The target is an AlpA family transcriptional regulator from unclassified Limnohabitans.

Target sequence: MEQHITPRKALRIDSVIERTGVSKTHLYRLIQAEKFPRPVKLSERVSVWDAALVDQWLSSKFEGVKA

Starting antibody Fv, with heavy (HC) and light (LC) chains each numbered sequentially: VH: QVQLVQSGAEVKKPGSSVKVSCKASGGTFSRSPISWVRQAPGQGLEWMGWILPVVGLFNYAQKFQGRVIITADESSNTAYMELNSLKSEDTAVYYCAKRNYEPSDSDDDDDVTIKEIWGQGTMVTVSS VL: DIVLTQTPLSLPVSLGDQASISCRSSQSLVDSDGDPSFHWYLQKPGQSPKLLIYKISNRESGVPDRFSGSGSGTDFTLKISRVEAEDLGVYFCSQMTELGTTTFGAGTKLELK

Computed backbone of the complex, before any changes:
Amino acid sequence: MEQHITPRKALRIDSVIERTGVSKTHLYRLIQAEKFPRPVKLSERVSVWDAALVDQWLSSKFEGVKA
Amino acid sequence: QVQLVQSGAEVKKPGSSVKVSCKASGGTFSRSPISWVRQAPGQGLEWMGWILPVVGLFNYAQKFQGRVIITADESSNTAYMELNSLKSEDTAVYYCAKRNYEPSDSDDDDDVTIKEIWGQGTMVTVSS
Amino acid sequence: DIVLTQTPLSLPVSLGDQASISCRSSQSLVDSDGDPSFHWYLQKPGQSPKLLIYKISNRESGVPDRFSGSGSGTDFTLKISRVEAEDLGVYFCSQMTELGTTTFGAGTKLELK
Repeated sequence: MEQHITPRKALRIDSVIERTGVSKTHLYRLIQAEKFPRPVKLSERVSVWDAALVDQWLSSKFEGVKA
Repeated sequence: QVQLVQSGAEVKKPGSSVKVSCKASGGTFSRSPISWVRQAPGQGLEWMGWILPVVGLFNYAQKFQGRVIITADESSNTAYMELNSLKSEDTAVYYCAKRNYEPSDSDDDDDVTIKEIWGQGTMVTVSS
Repeated sequence: DIVLTQTPLSLPVSLGDQASISCRSSQSLVDSDGDPSFHWYLQKPGQSPKLLIYKISNRESGVPDRFSGSGSGTDFTLKISRVEAEDLGVYFCSQMTELGTTTFGAGTKLELK
């Protein structure tokens, strides 16, 4: 039985900034330090992020917090 | 080191469909755009569309909207192109291509080098 | 859609000749955000296309320095300083939008006289 890729929500930089509250400059510093998910290139100037990985990173910032 | 291996040649009747596979061996392709390009005999290159498997984005050339379906299966490192309602003018060699954007040593994430590999091509002949 | 017009469509040469291939875009590519996504491909007889020059002037790995690309705006040129037998084939220019929509020129066949 062949598996098909289910579409994932992709975020461009403005959506990542809005969702995380982190400036573009700081995001790329975190990426260089391997502390934020790397984007994938759609084209030379367009990067997209997997929304699930961004949300996973956000969740890790609340590790140990009980609701 | 990565190779793209495409499925074998096909002979189809008008009105039928074809599904061509493109398997990456020696690596993965989920984080790279996979494009489909065709070439009719004696003609130039015609872009059909791309898929970016890891995020499930795709785009099709307007000429093929409604007839082409591009998919990928990350578990098998295989991309697919399905072309429906075949006509004789769809007789062509169909190629897949994988483009990698590699960072340079600069701070600018737009300063990339490009590596690109192509499959061997799949001849699809549409004749009555 | 952006149209790429290559000239000439056929370029007969002798080995050792200098060759020049032009590609003209129907729209300026200089207004892109950053470097234009403009590339050159070579397709040798019986082979798949191969990326030759990316981002106007950058040679792909393994491409000899006798190949050079230049241009801006609407006008782009590929030059071969001394044609060798392995350079024969069809050259295509291409451009890609930010969303990956790609067009190719019609091709220039570099062939022996």

Every structure and effect described here comes from a computed prediction of the interface, and none is measured.

The first trial is HC P33E/D110R. HC P33, in CDR-H1, grazes target K41 and L42, while HC D110, in CDR-H3, forms a salt bridge with K41 and rests against R45. The model rates the pair less likely to bind and cannot place the variant with confidence. An arginine beside two basic target residues may be repelled, but either swap could be responsible.

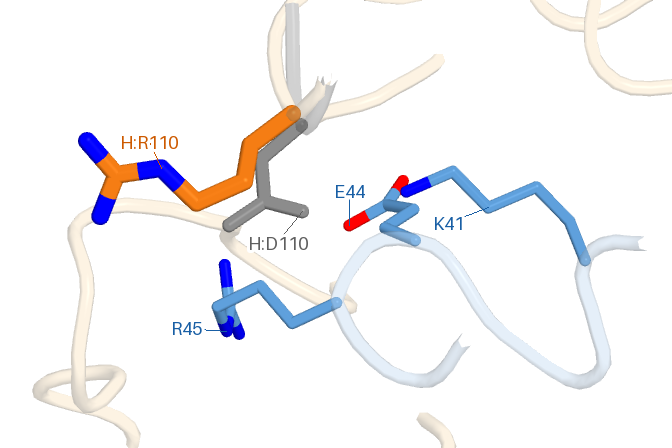
HC D110R, overlaid on the earlier pose near target K41, E44 and R45, with the old side chain gray, the new one orange and target residues blue. Only one of the repeated predictions is pictured each time, with dashes for its possible hydrogen bonds; the text goes by what most predictions agree on, which may be fewer bonds.

HC Y101K replaces a CDR-H3 tyrosine lying along target K41, S43 and E44. Binding becomes less likely, by the model. No reliable pose emerges, but a flexible lysine is plausibly a poor substitute for a broad ring, even with acidic E44 nearby.

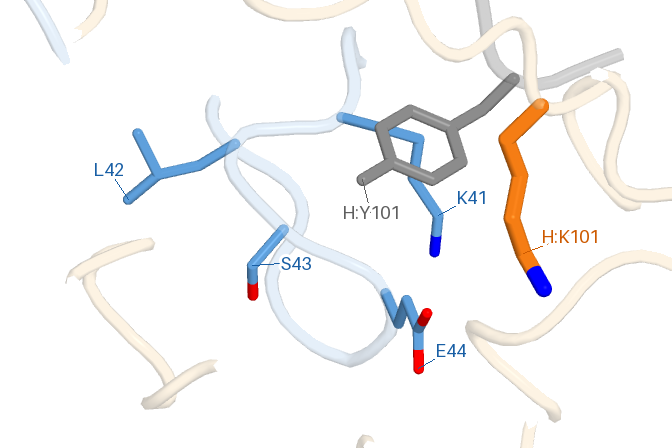
HC Y101K beside target K41, L42, S43 and E44.

In CDR-L3, LC T97Y enlarges a residue that only brushes target S43. This variant is also predicted to be less likely to bind. Its pose is uncertain, so the contacts offer no explanation.

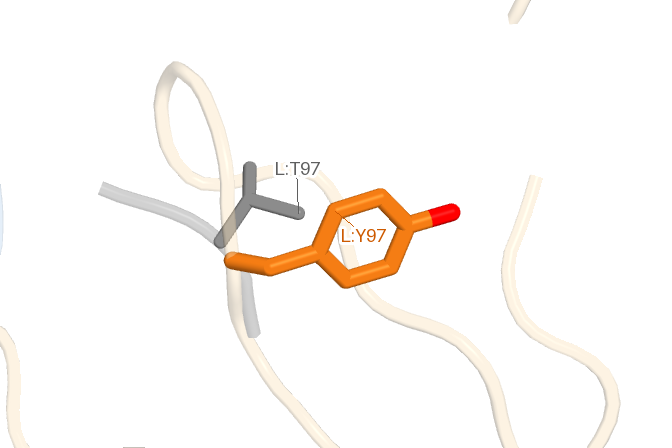
LC T97Y overlaid on the earlier pose, with no target residue near enough to draw.

HC D110L removes the charge from the aspartate that pairs with target K41 and touches R45. The modelled chance of binding is about the same, and the swap is not kept. Leucine still meets R45, and LC E98 gains a salt bridge with target R12, perhaps offsetting the lost one.

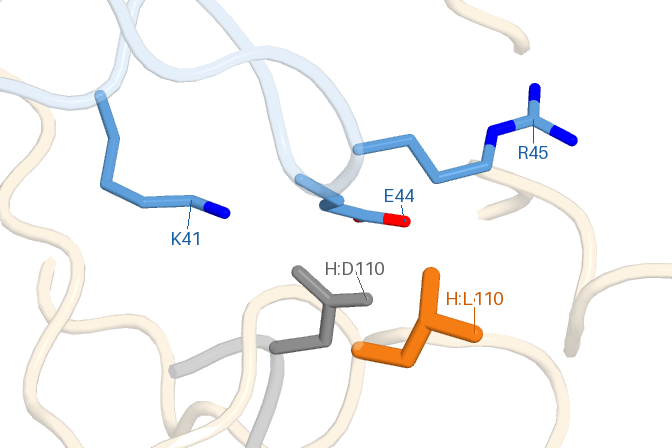
HC D110L with target K41, E44 and R45.

HC G56K adds a side chain in CDR-H2, where glycine has only a glancing contact with target I5. The model sees no real change, and the starting design stays. The lysine finds no lasting partner, while the pose shifts and hydrogen bonds to target R8 and R38 drop out.

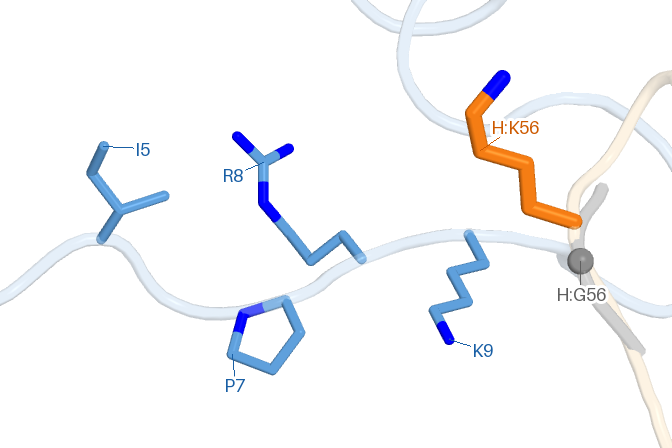
HC G56K near target I5, P7, R8 and K9.

Next door, HC V55F replaces a valine that sits against target A10 and D50. By the model, the variant is more likely to bind, and it becomes the best design so far. The ring keeps those partners and reaches target R8, K9, V40, V48 and W49. It appears to fill a partly hydrophobic hollow that valine only begins to occupy.

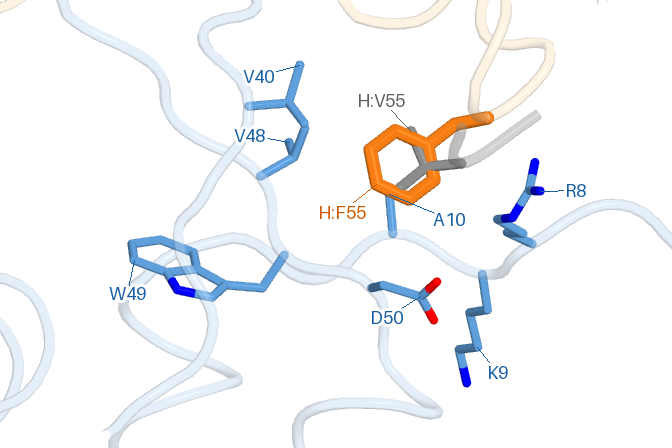
HC V55F among target R8, K9, A10, V40, V48, W49 and D50.

HC D109Y and LC L99E come together. The CDR-H3 aspartate hydrogen-bonds to target Y28 and S47, leans on Y28, and holds K41 through a salt bridge and a backbone hydrogen bond. The CDR-L3 leucine skims target R12 and L42. Binding is more likely in the prediction, and both swaps carry forward. The tyrosine lies against target Y28 and P39, while the glutamate has no steady partner. Ring packing may outweigh the lost polar bonds, though this trial cannot separate the swaps.

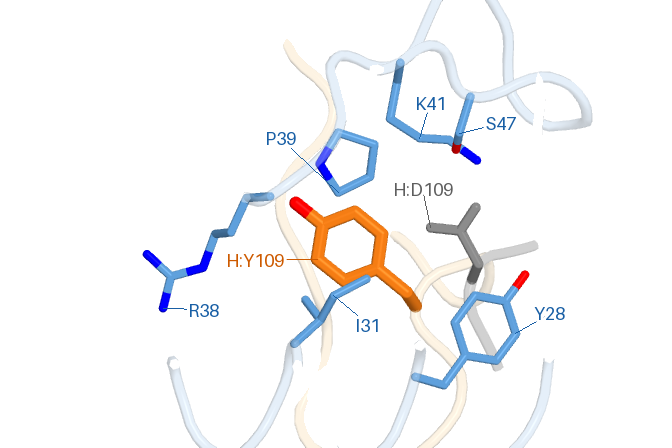
HC D109Y with target Y28, I31, R38, P39, K41 and S47.

HC S106D changes a CDR-H3 serine linked to target Q32 by a backbone hydrogen bond. The model finds this design more likely to bind, making it the best design so far. The aspartate makes no persistent contact, so the benefit is probably indirect, through a resettled loop. HC D110 trades its salt bridge with target K41 for contact with Y28, HC V112 meets K41, and HC Y109 leaves Y28.

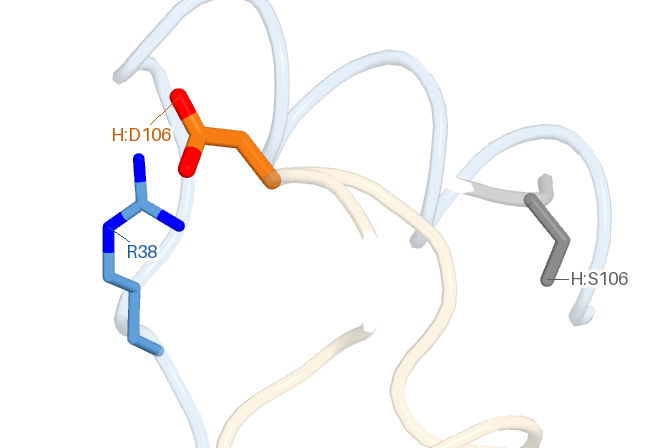
HC S106D near target R38, with the old binder overlaid on the new pose.

HC T28S/E102I alters CDR-H1 and CDR-H3 residues that have no regular contact with the target. Together they make binding less likely, by the model. Neither new residue engages the target either, leaving the loss unexplained.

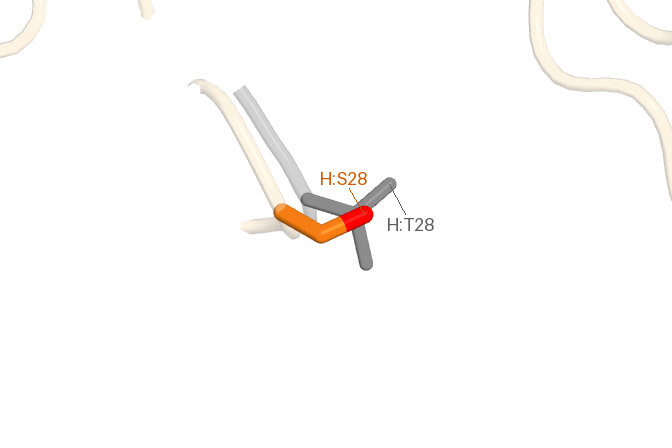
HC T28S, with no target residue close enough to show.

HC F55L puts leucine in place of the ring nestled among target R8 to A10, V40 and V48 to D50. The predicted likelihood of binding falls sharply. Leucine retains only V48 and D50, suggesting that hydrophobicity is not enough without the ring's breadth.

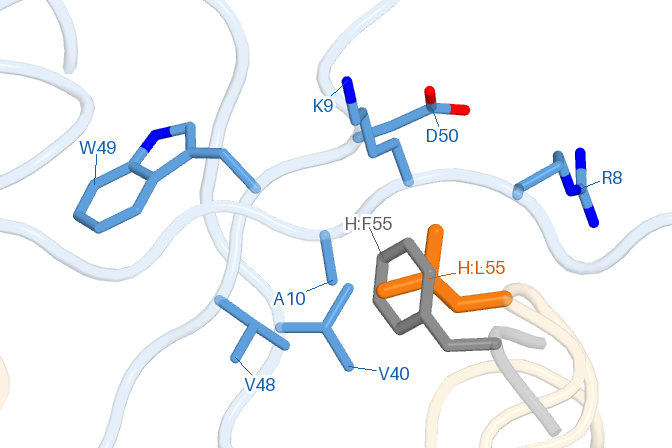
HC F55L amid target R8, K9, A10, V40, V48, W49 and D50.

HC Y109Q replaces a tyrosine that now lies against target R38, P39 and K41, hydrogen-bonding to R38 and making a backbone hydrogen bond with K41. The variant is much less likely to bind, by the model. Glutamine touches only target Y28, and HC D110 loses its hold on that residue. The ring may both cover the target and position its neighbours.

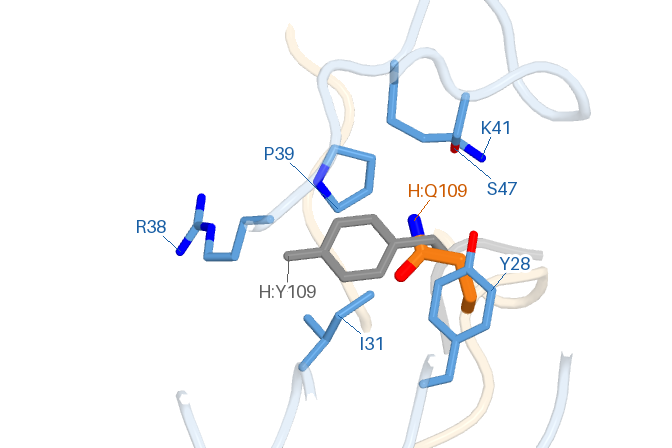
HC Y109Q near target Y28, R38, P39 and K41.

In CDR-H2, HC L52I reshapes a side chain resting on target V40 and L42. The model judges it less likely to bind. Isoleucine keeps L42 but misses V40, and framework HC E74 loses its salt bridge with target R8. Branching closer to the backbone seems to fit this hydrophobic patch less well.

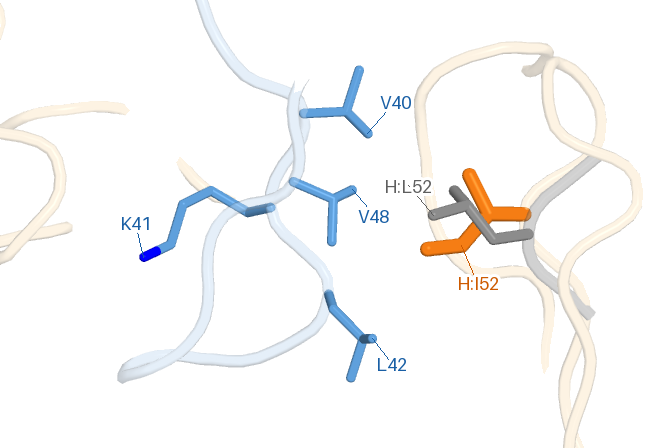
HC L52I against target V40, K41, L42 and V48.

HC Y109D restores the original aspartate in place of the ring on target R38, P39 and K41. Binding is far less likely in the model. Like glutamine, aspartate contacts only target Y28, and HC D110 lets go of K24 and Y28. Since LC E99 is still present, this isolates the tyrosine's value in the current design.

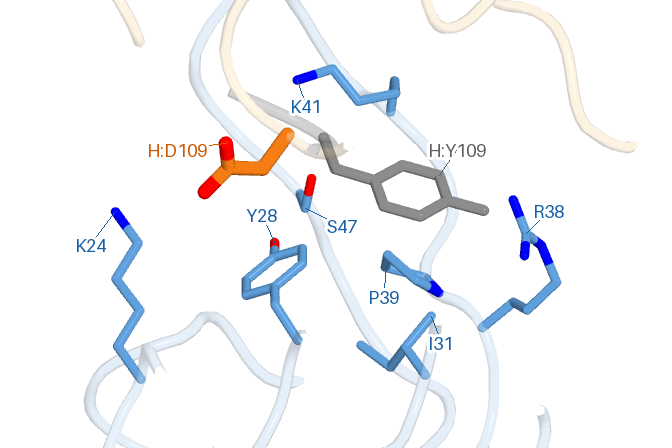
HC Y109D with target K24, Y28, R38, P39 and K41.

HC V112A trims a CDR-H3 valine that touches target K41 and E44. By the model, the trimmed design is much less likely to bind. Alanine keeps only K41, while HC Y109 slips off K41 and HC D110 loses its hydrogen bond to target Y28. The valine probably braces the loop.

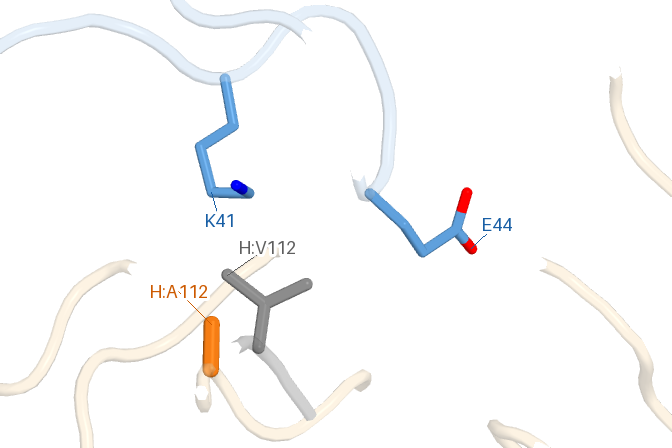
HC V112A beside target K41 and E44.

HC F55I tries a β-branched residue in the hollow between target R8 to A10, V40 and V48 to D50. The modelled chance of binding drops steeply. Isoleucine touches A10, V40 and D50 and makes a main-chain hydrogen bond with R8, but misses K9, V48 and W49. Like valine and leucine, it seems too small for the site.

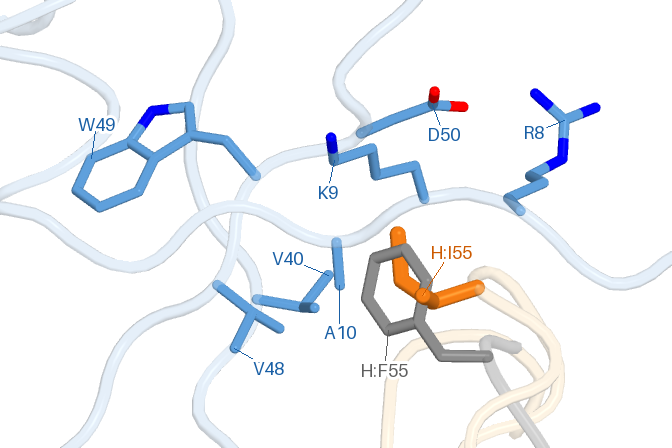
HC F55I among target R8, K9, A10, V40, V48, W49 and D50.

HC D110F replaces an aspartate that now forms a salt bridge with target K24 and both packs and hydrogen-bonds with Y28. The model makes this variant far less likely to bind. Phenylalanine scarcely reaches K24, and HC Y109 comes away from target K41. Leucine was tolerated here earlier, so the cost may reflect the aspartate's new partners, the ring's bulk, or both.

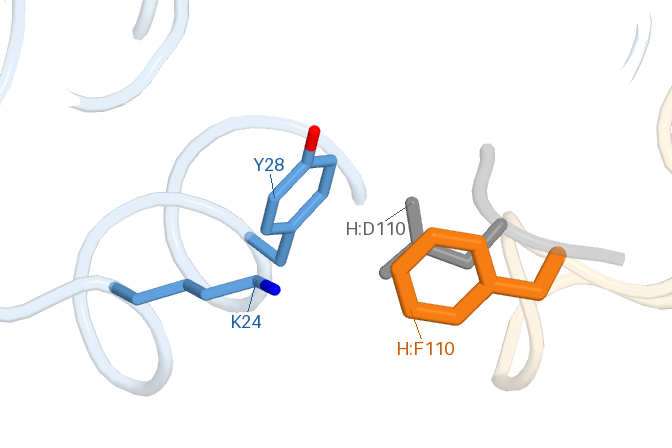
HC D110F near target K24 and Y28.

HC Y101F removes the hydroxyl from the tyrosine that lies along target K41, S43 and E44 and now hydrogen-bonds to E44. Binding is predicted to be less likely. The ring keeps its packing and adds target L42, but the hydrogen bond goes, as does the salt bridge from HC R99 to E44. With the lysine result, this suggests that both ring and hydroxyl matter.

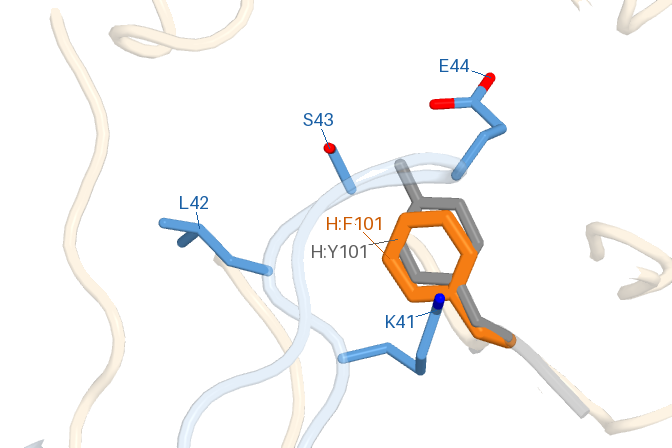
HC Y101F along target K41, L42, S43 and E44.

The best design overall carries HC V55F/S106D/D109Y and LC L99E. By the model it is far more likely to bind than the start, although its interface is predicted with only moderate confidence.

Final design: VH: QVQLVQSGAEVKKPGSSVKVSCKASGGTFSRSPISWVRQAPGQGLEWMGWILPVFGLFNYAQKFQGRVIITADESSNTAYMELNSLKSEDTAVYYCAKRNYEPSDDDDYDDVTIKEIWGQGTMVTVSS VL: DIVLTQTPLSLPVSLGDQASISCRSSQSLVDSDGDPSFHWYLQKPGQSPKLLIYKISNRESGVPDRFSGSGSGTDFTLKISRVEAEDLGVYFCSQMTEEGTTTFGAGTKLELK

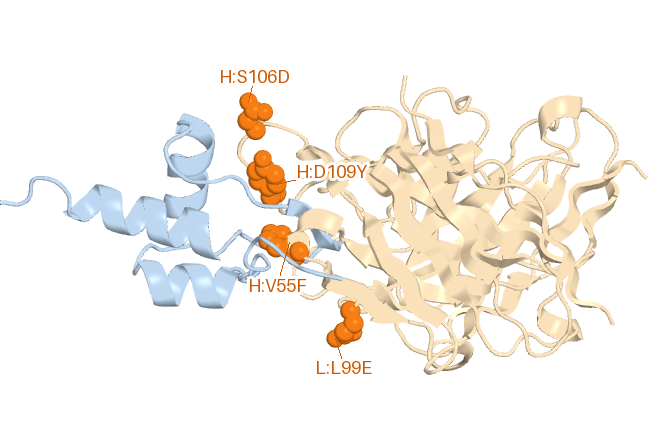
The final complex, with the target pale blue, the binder pale orange and side chains that differ from the start as orange spheres.

For this target, the predictions favor aromatic rings over the stretch from R38 to D50 and the nearby R8 to A10 loop. HC 55 does best with phenylalanine reaching target V40, V48 and W49, supported by leucine at HC 52 on V40 and L42. Tyrosine is preferred at HC 109, against target R38, P39 and K41, and at HC 101, where it hydrogen-bonds to E44, a residue also held by HC R99, LC S37 and LC H39. In the final CDR-H3, the model favors valine at HC 112, aspartate at HC 110 facing target K24 and Y28, and aspartate at HC 106 despite its lack of steady contact. The changes to avoid, on these predictions, are smaller side chains at HC 55, 109 and 112, isoleucine at HC 52, loss of the hydroxyl at HC 101, and bulky rings at HC 110 or LC 97.